# Mutating a minibinder against a plant 14-3-3 protein

The target was a 14-3-3 domain-containing protein from the rosids, a group of flowering plants. The binding site was mostly helical, with a short stretch of loop, and mixed aromatic, aliphatic and polar side chains.

Target sequence: MAIPSPGDENVYMAKLTEQVERYEEMVKFMENVASAIPRPDELSVKEHNLLSVAYKNVIGARRASWRIVSSIEQKEEGHGNADHDAVILQYKSKIEVSCRKYAPEF

The starting binder had 64 residues and met this surface with two helices.

Starting sequence: PSPETRASLAQFREQAAEMKEFLEYMGAELSGESGGEPTEEQRSLYEQLESEYQTLLRFIRRNE

Structure prediction before any mutation:
Amino acid sequence: MAIPSPGDENVYMAKLTEQVERYEEMVKFMENVASAIPRPDELSVKEHNLLSVAYKNVIGARRASWRIVSSIEQKEEGHGNADHDAVILQYKSKIEVSCRKYAPEF
Amino acid sequence: PSPETRASLAQFREQAAEMKEFLEYMGAELSGESGGEPTEEQRSLYEQLESEYQTLLRFIRRNE
Repeated sequence: MAIPSPGDENVYMAKLTEQVERYEEMVKFMENVASAIPRPDELSVKEHNLLSVAYKNVIGARRASWRIVSSIEQKEEGHGNADHDAVILQYKSKIEVSCRKYAPEF
Repeated sequence: PSPETRASLAQFREQAAEMKEFLEYMGAELSGESGGEPTEEQRSLYEQLESEYQTLLRFIRRNE
């Protein structure tokens, strides 16, 4: 069995925290991998993908927590704040547009 | 940078833009609507995302 380097340990922990959906920790492990890369070297494709997955899930988790803590859904219904609604809709439409990019045309 | 790195950086820039937009939304909600101080939970969430955003920006800048 090969002895893992510190970078390999962080990748292992990133994969483990992904499996248990602890995405804040996953980001931290992948940030460690990224910060340890010597200047001329680049992250591998797998490491890029893990980092990208980690950030996507953290963003989603922060949005979900924010809605709960702030009662954003209740506030939007009760206050009629069009600027906040537009920001939320704009973010959601960016995701939907990305998905439709692969949909077949008529 | 390699073509693969360049493509990955474009993905990370898009994610950073999404984080920035959400941080702006969080900040606008905290500053413009209630008139009270943010709760500890709101402040903590904002700070956590902002820290993650700054680290992602540092990564992008180092790899340009």

All structures and binding effects here came from computation, so they are plausible estimates rather than measurements. Each trial made one mutation in the incumbent, the best design up to that point.

## Trial 1: Q42M

The binder's Gln42, in helix 2, lay against the target's Trp66 and hydrogen-bonded to its Ser70. Carrying Q42M, the binder was predicted to attach much less firmly. No reliable bound arrangement emerged. Methionine lacks glutamine's amide, so losing the bond to Ser70 was a plausible cause.

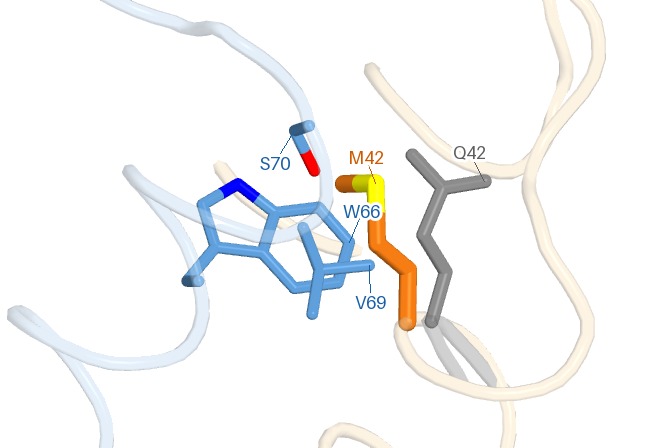
Q42M beside the target's Trp66, Val69 and Ser70, with the old side chain gray, the new one orange and target residues blue. Each close-up shows one of several predicted models, with close polar atoms joined by dashes; a bond that most other predictions lack is treated as absent in the text.

## Trial 2: F12M

In helix 1, the binder's Phe12 rested on the target's His48, Leu51 and Ser52. With F12M, the modelled hold loosened. The binder shifted, and methionine kept only Leu51, suggesting that hydrophobic contact there was not enough without the polar neighbours.

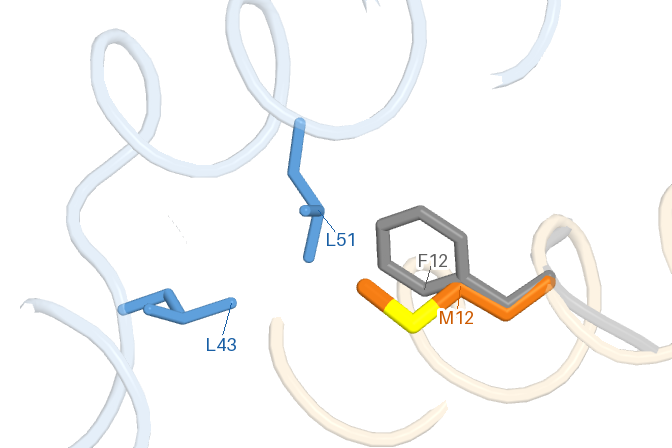
F12M with the target's Leu43 and Leu51.

## Trial 3: S8H

The binder's Ser8, one turn earlier, touched the target's His48. S8H brought a predicted gain in affinity and became the incumbent. Histidine packed against the target's Val45 and His48 and hydrogen-bonded to the latter. Its polar ring probably covered surface that serine was too short to reach.

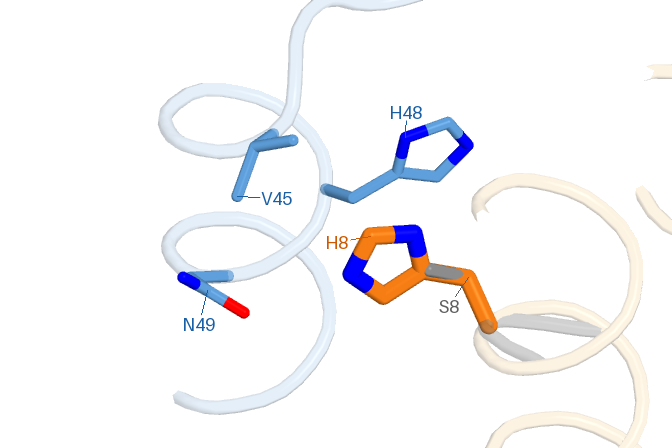
S8H with the target's Val45, His48 and Asn49.

## Trial 4: R43K

The binder's Arg43, in helix 2, leaned on the target's Tyr91, outside the main site. On this prediction, R43K would leave binding about the same, so the incumbent stayed. Lysine kept the positive charge but only grazed Tyr91, implying that this contact contributed little.

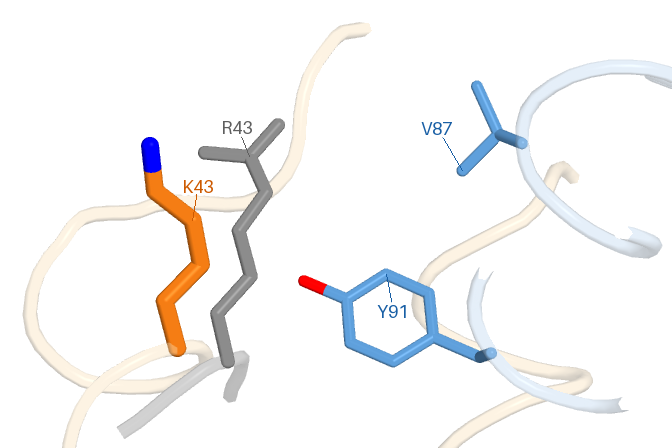
R43K with the target's Val87 and Tyr91.

## Trial 5: E52G

The binder's Glu52, in helix 2, formed a salt bridge with the target's Arg62. Set against the incumbent, E52G was far inferior in computed binding. Its position on the target was uncertain. Glycine removes the charge and also tends to destabilize helices, and either could have hurt.

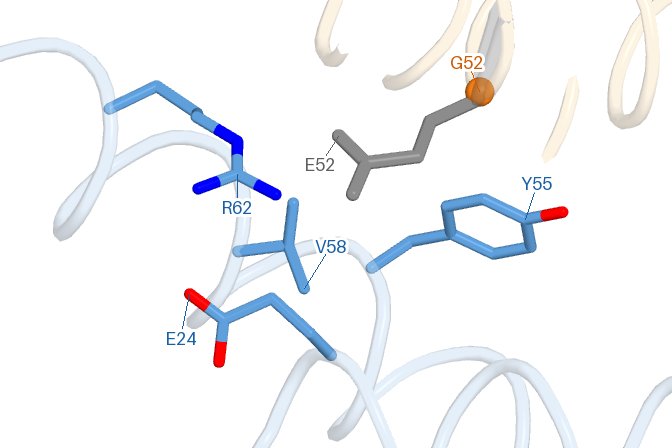
E52G with the target's Glu24, Tyr55, Val58 and Arg62.

## Trial 6: Q54E

Further along helix 2, the binder's Gln54 hydrogen-bonded to the target's Ser98. Carrying Q54E, the binder was expected to attach less firmly. Glutamate only brushed Ser98. Though similar in shape to glutamine, it is charged and cannot donate a hydrogen bond, which may have spoiled the pairing.

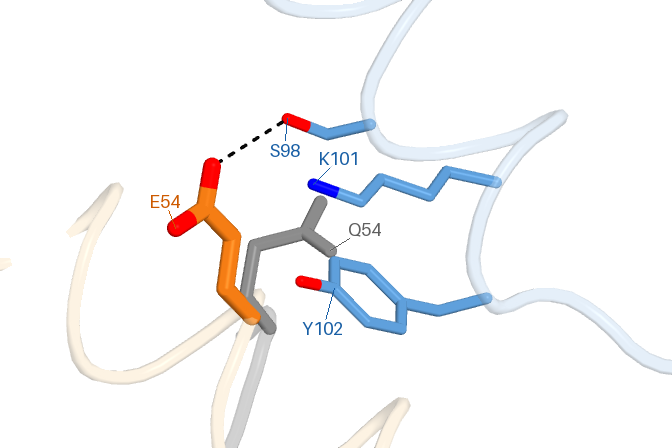
Q54E with the target's Ser98, Lys101 and Tyr102.

## Trial 7: R61E

Near the end of helix 2, the binder's Arg61 lay against the target's Tyr102. With R61E, the predicted grip weakened. Glutamate found no lasting partner on the target. Arginine's long, positive side chain probably suited the aromatic ring better.

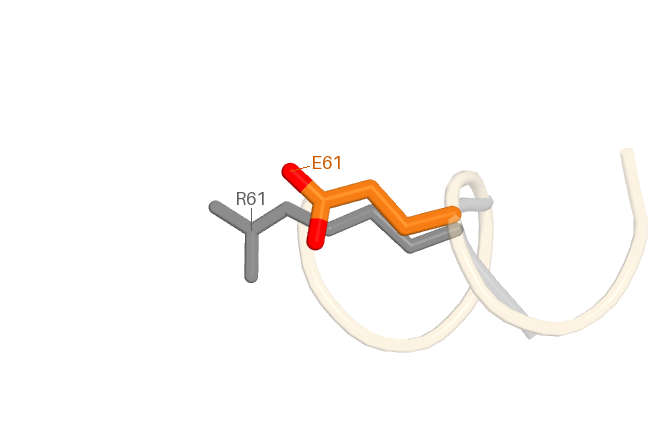
The binder's R61E, drawn without target residues.

## Trial 8: Y25M

The binder's Tyr25, in helix 1, made only glancing contact with the target's Trp66. Y25M gave a large predicted loss of affinity. Methionine touched Trp66 just as lightly, so the contacts did not explain the drop.

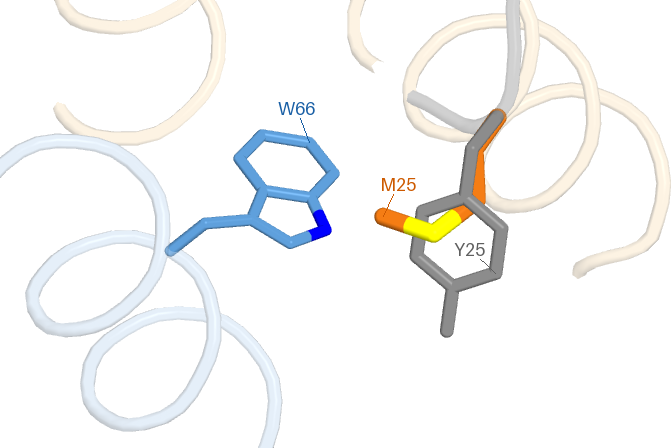
Y25M with the target's Trp66.

## Trial 9: F12Q

The binder's Phe12 still sat on the target's His48, Leu51 and Ser52. By this prediction, F12Q would make little difference to binding, and it was not kept. Glutamine gave up the ring's packing but hydrogen-bonded to His48. Elsewhere, the binder's Gln15 gained packing with the target's Ser52, and the binder's Arg62 with the target's Ser35. These gains may have offset the lost ring, and unlike methionine, glutamine stayed engaged with His48.

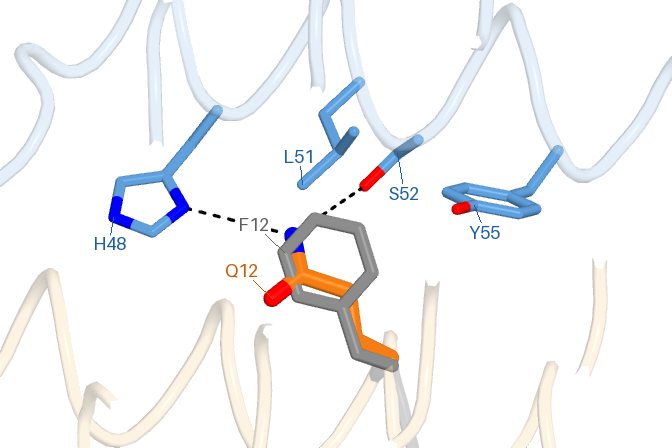
F12Q with the target's His48, Leu51, Ser52 and Tyr55.

## Trial 10: M19L

Midway along helix 1, the binder's Met19 nestled against the target's Tyr55 and Ile59. Compared with the incumbent, M19L was far poorer in modelled binding. The complex could not be placed with confidence. Leucine is also hydrophobic, but shorter and branched, so this patch may have needed methionine's reach and flexibility.

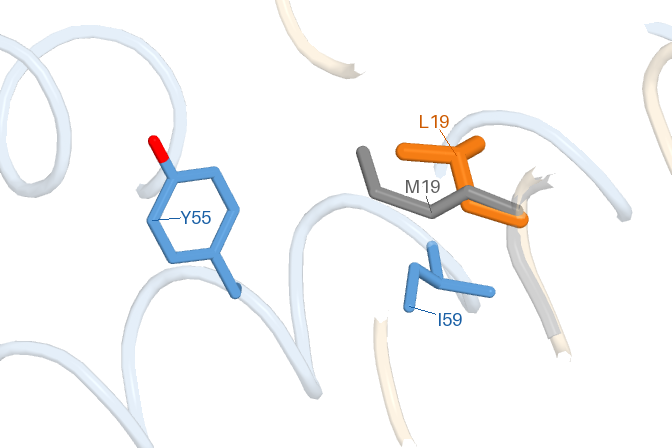
M19L with the target's Tyr55 and Ile59.

## Trial 11: Y25I

This trial returned to the binder's Tyr25, at the fringe of the target's Trp66. Carrying Y25I, the binder was predicted to attach far more weakly. No dependable binding geometry was found. With two nonaromatic replacements faring badly, tyrosine may have supported the binder's own fold, though the target contacts could not show that.

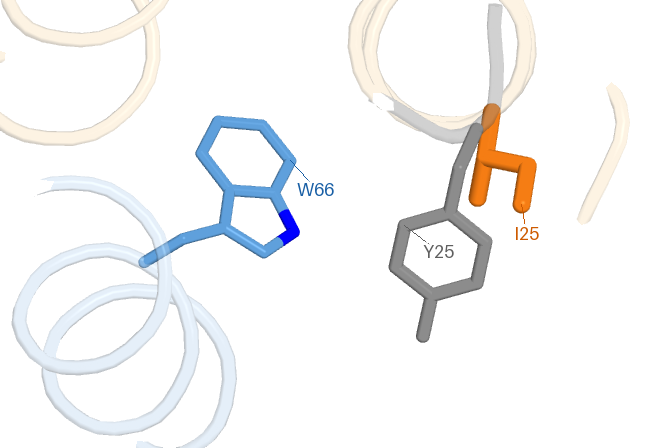
Y25I with the target's Trp66.

## Trial 12: Q48M

The binder's Gln48, in helix 2, both packed against and hydrogen-bonded to the target's Arg62. With Q48M, the computed hold loosened sharply. The binder had no well-defined placement. Methionine is a poor substitute for an amide oxygen, and the arginine probably needed that polar partner.

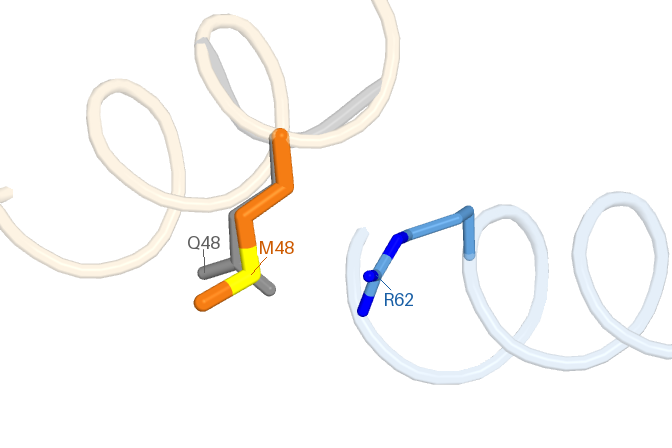
Q48M with the target's Arg62.

## Trial 13: R61D

The binder's Arg61, resting on the target's Tyr102, was next changed to aspartate. R61D meant a predicted loss of affinity. Aspartate scarcely reached Tyr102, and the binder's Met19 lost its packing with the target's Tyr55. The binder's Pro38, Glu47 and Glu50 gained contacts with the target's Val87, Lys94 and Ser98 respectively, including a salt bridge to the lysine, but these apparently did not compensate. As with glutamate, an acid seemed ill suited here.

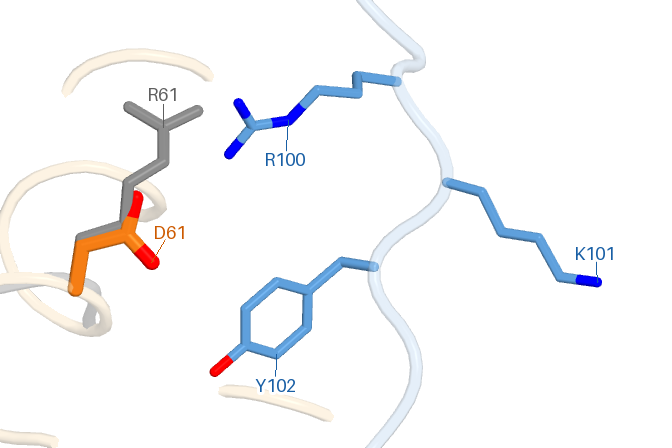
R61D with the target's Arg100, Lys101 and Tyr102.

## Trial 14: F22R

The binder's Phe22, in helix 1, packed among the target's Arg62, Arg63 and Trp66. On this prediction, F22R would make binding much weaker. The bound structure was left in doubt. Placing a positive charge beside two arginines, while removing a ring that could pack against them, was likely unfavorable.

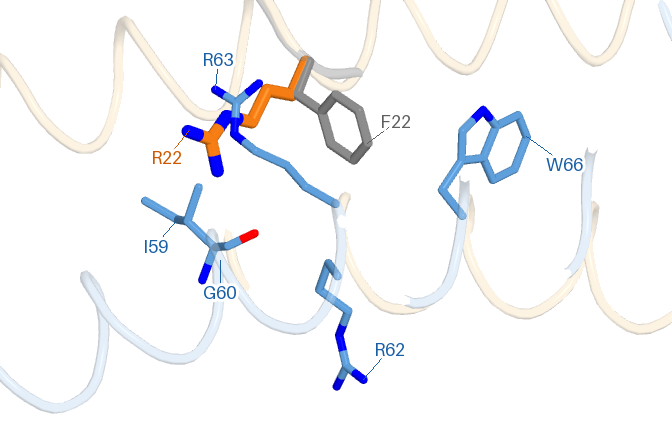
F22R with the target's Ile59, Gly60, Arg62, Arg63 and Trp66.

## Trial 15: E52A

The binder's Glu52, the salt-bridge partner of the target's Arg62, was changed to alanine. Set against the incumbent, E52A was far inferior in predicted binding. No trustworthy complex resulted. Alanine favors helices, so its resemblance to the glycine result pointed to the missing glutamate side chain rather than backbone flexibility alone.

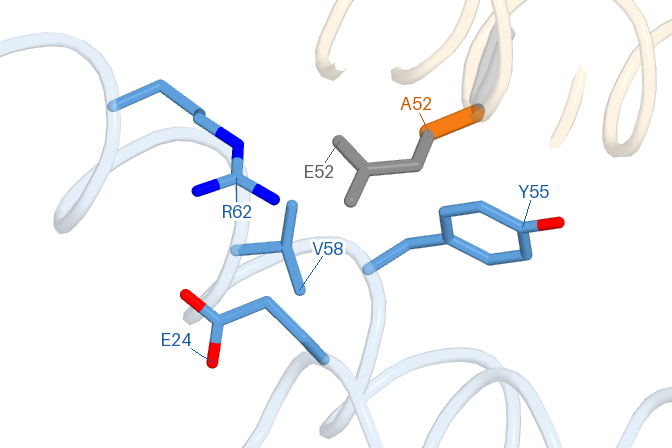
E52A with the target's Glu24, Tyr55, Val58 and Arg62.

## Trial 16: F12Y

The binder's Phe12, packed against the target's His48, Leu51 and Ser52, was given a hydroxyl group. Carrying F12Y, the binder was expected to attach more firmly, and this became the incumbent. Tyrosine kept the ring's packing and hydrogen-bonded to both the side chain and backbone of His48. It seemed to combine what phenylalanine and glutamine had offered separately.

Nearby, the binder's Glu4 gained contact with the target's Val45, while its Thr5 traded packing on the target's Glu42 for packing and a hydrogen bond with His48. The binder's Glu29 lost some packing with the target's Trp66.

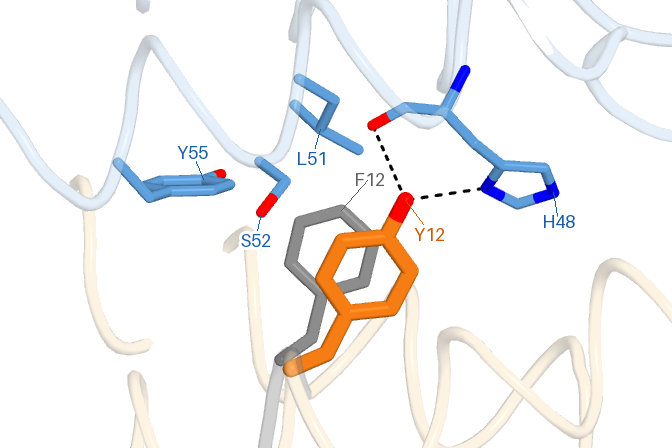
F12Y with the target's His48, Leu51, Ser52 and Tyr55.

## The resulting design

The best design carried S8H and F12Y. Its predicted binding was far better than the starting design's, and its interface was confidently modelled. In this complex, the binder's His8 still packed against the target's His48 but hydrogen-bonded to the target's Asn49.

Final sequence: PSPETRAHLAQYREQAAEMKEFLEYMGAELSGESGGEPTEEQRSLYEQLESEYQTLLRFIRRNE

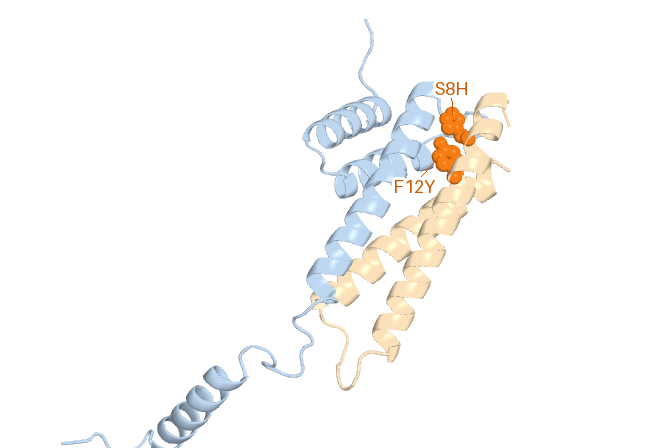
The whole final complex, with the target pale blue, the binder pale orange and the S8H and F12Y side chains as orange spheres.

## What this target wants

Around the target's His48, the predictions favored rings that can also hydrogen-bond: histidine at binder position 8 and tyrosine at 12. Around the target's Arg62, they favored the binder's Glu52 for a salt bridge, Gln48 for a hydrogen bond and Phe22 for aromatic packing. They also favored the binder's flexible Met19 against the target's Tyr55 and Ile59, and its polar Gln42 beside the target's Trp66 and Ser70.

At the edges, the predictions supported keeping the binder's Tyr25, Gln54 and Arg61, while position 43 tolerated lysine. They argued against replacing hydrogen-bonding glutamines with methionine, truncating position 52, putting leucine at 19 or a positive charge at 22, and introducing acids at 54 or 61.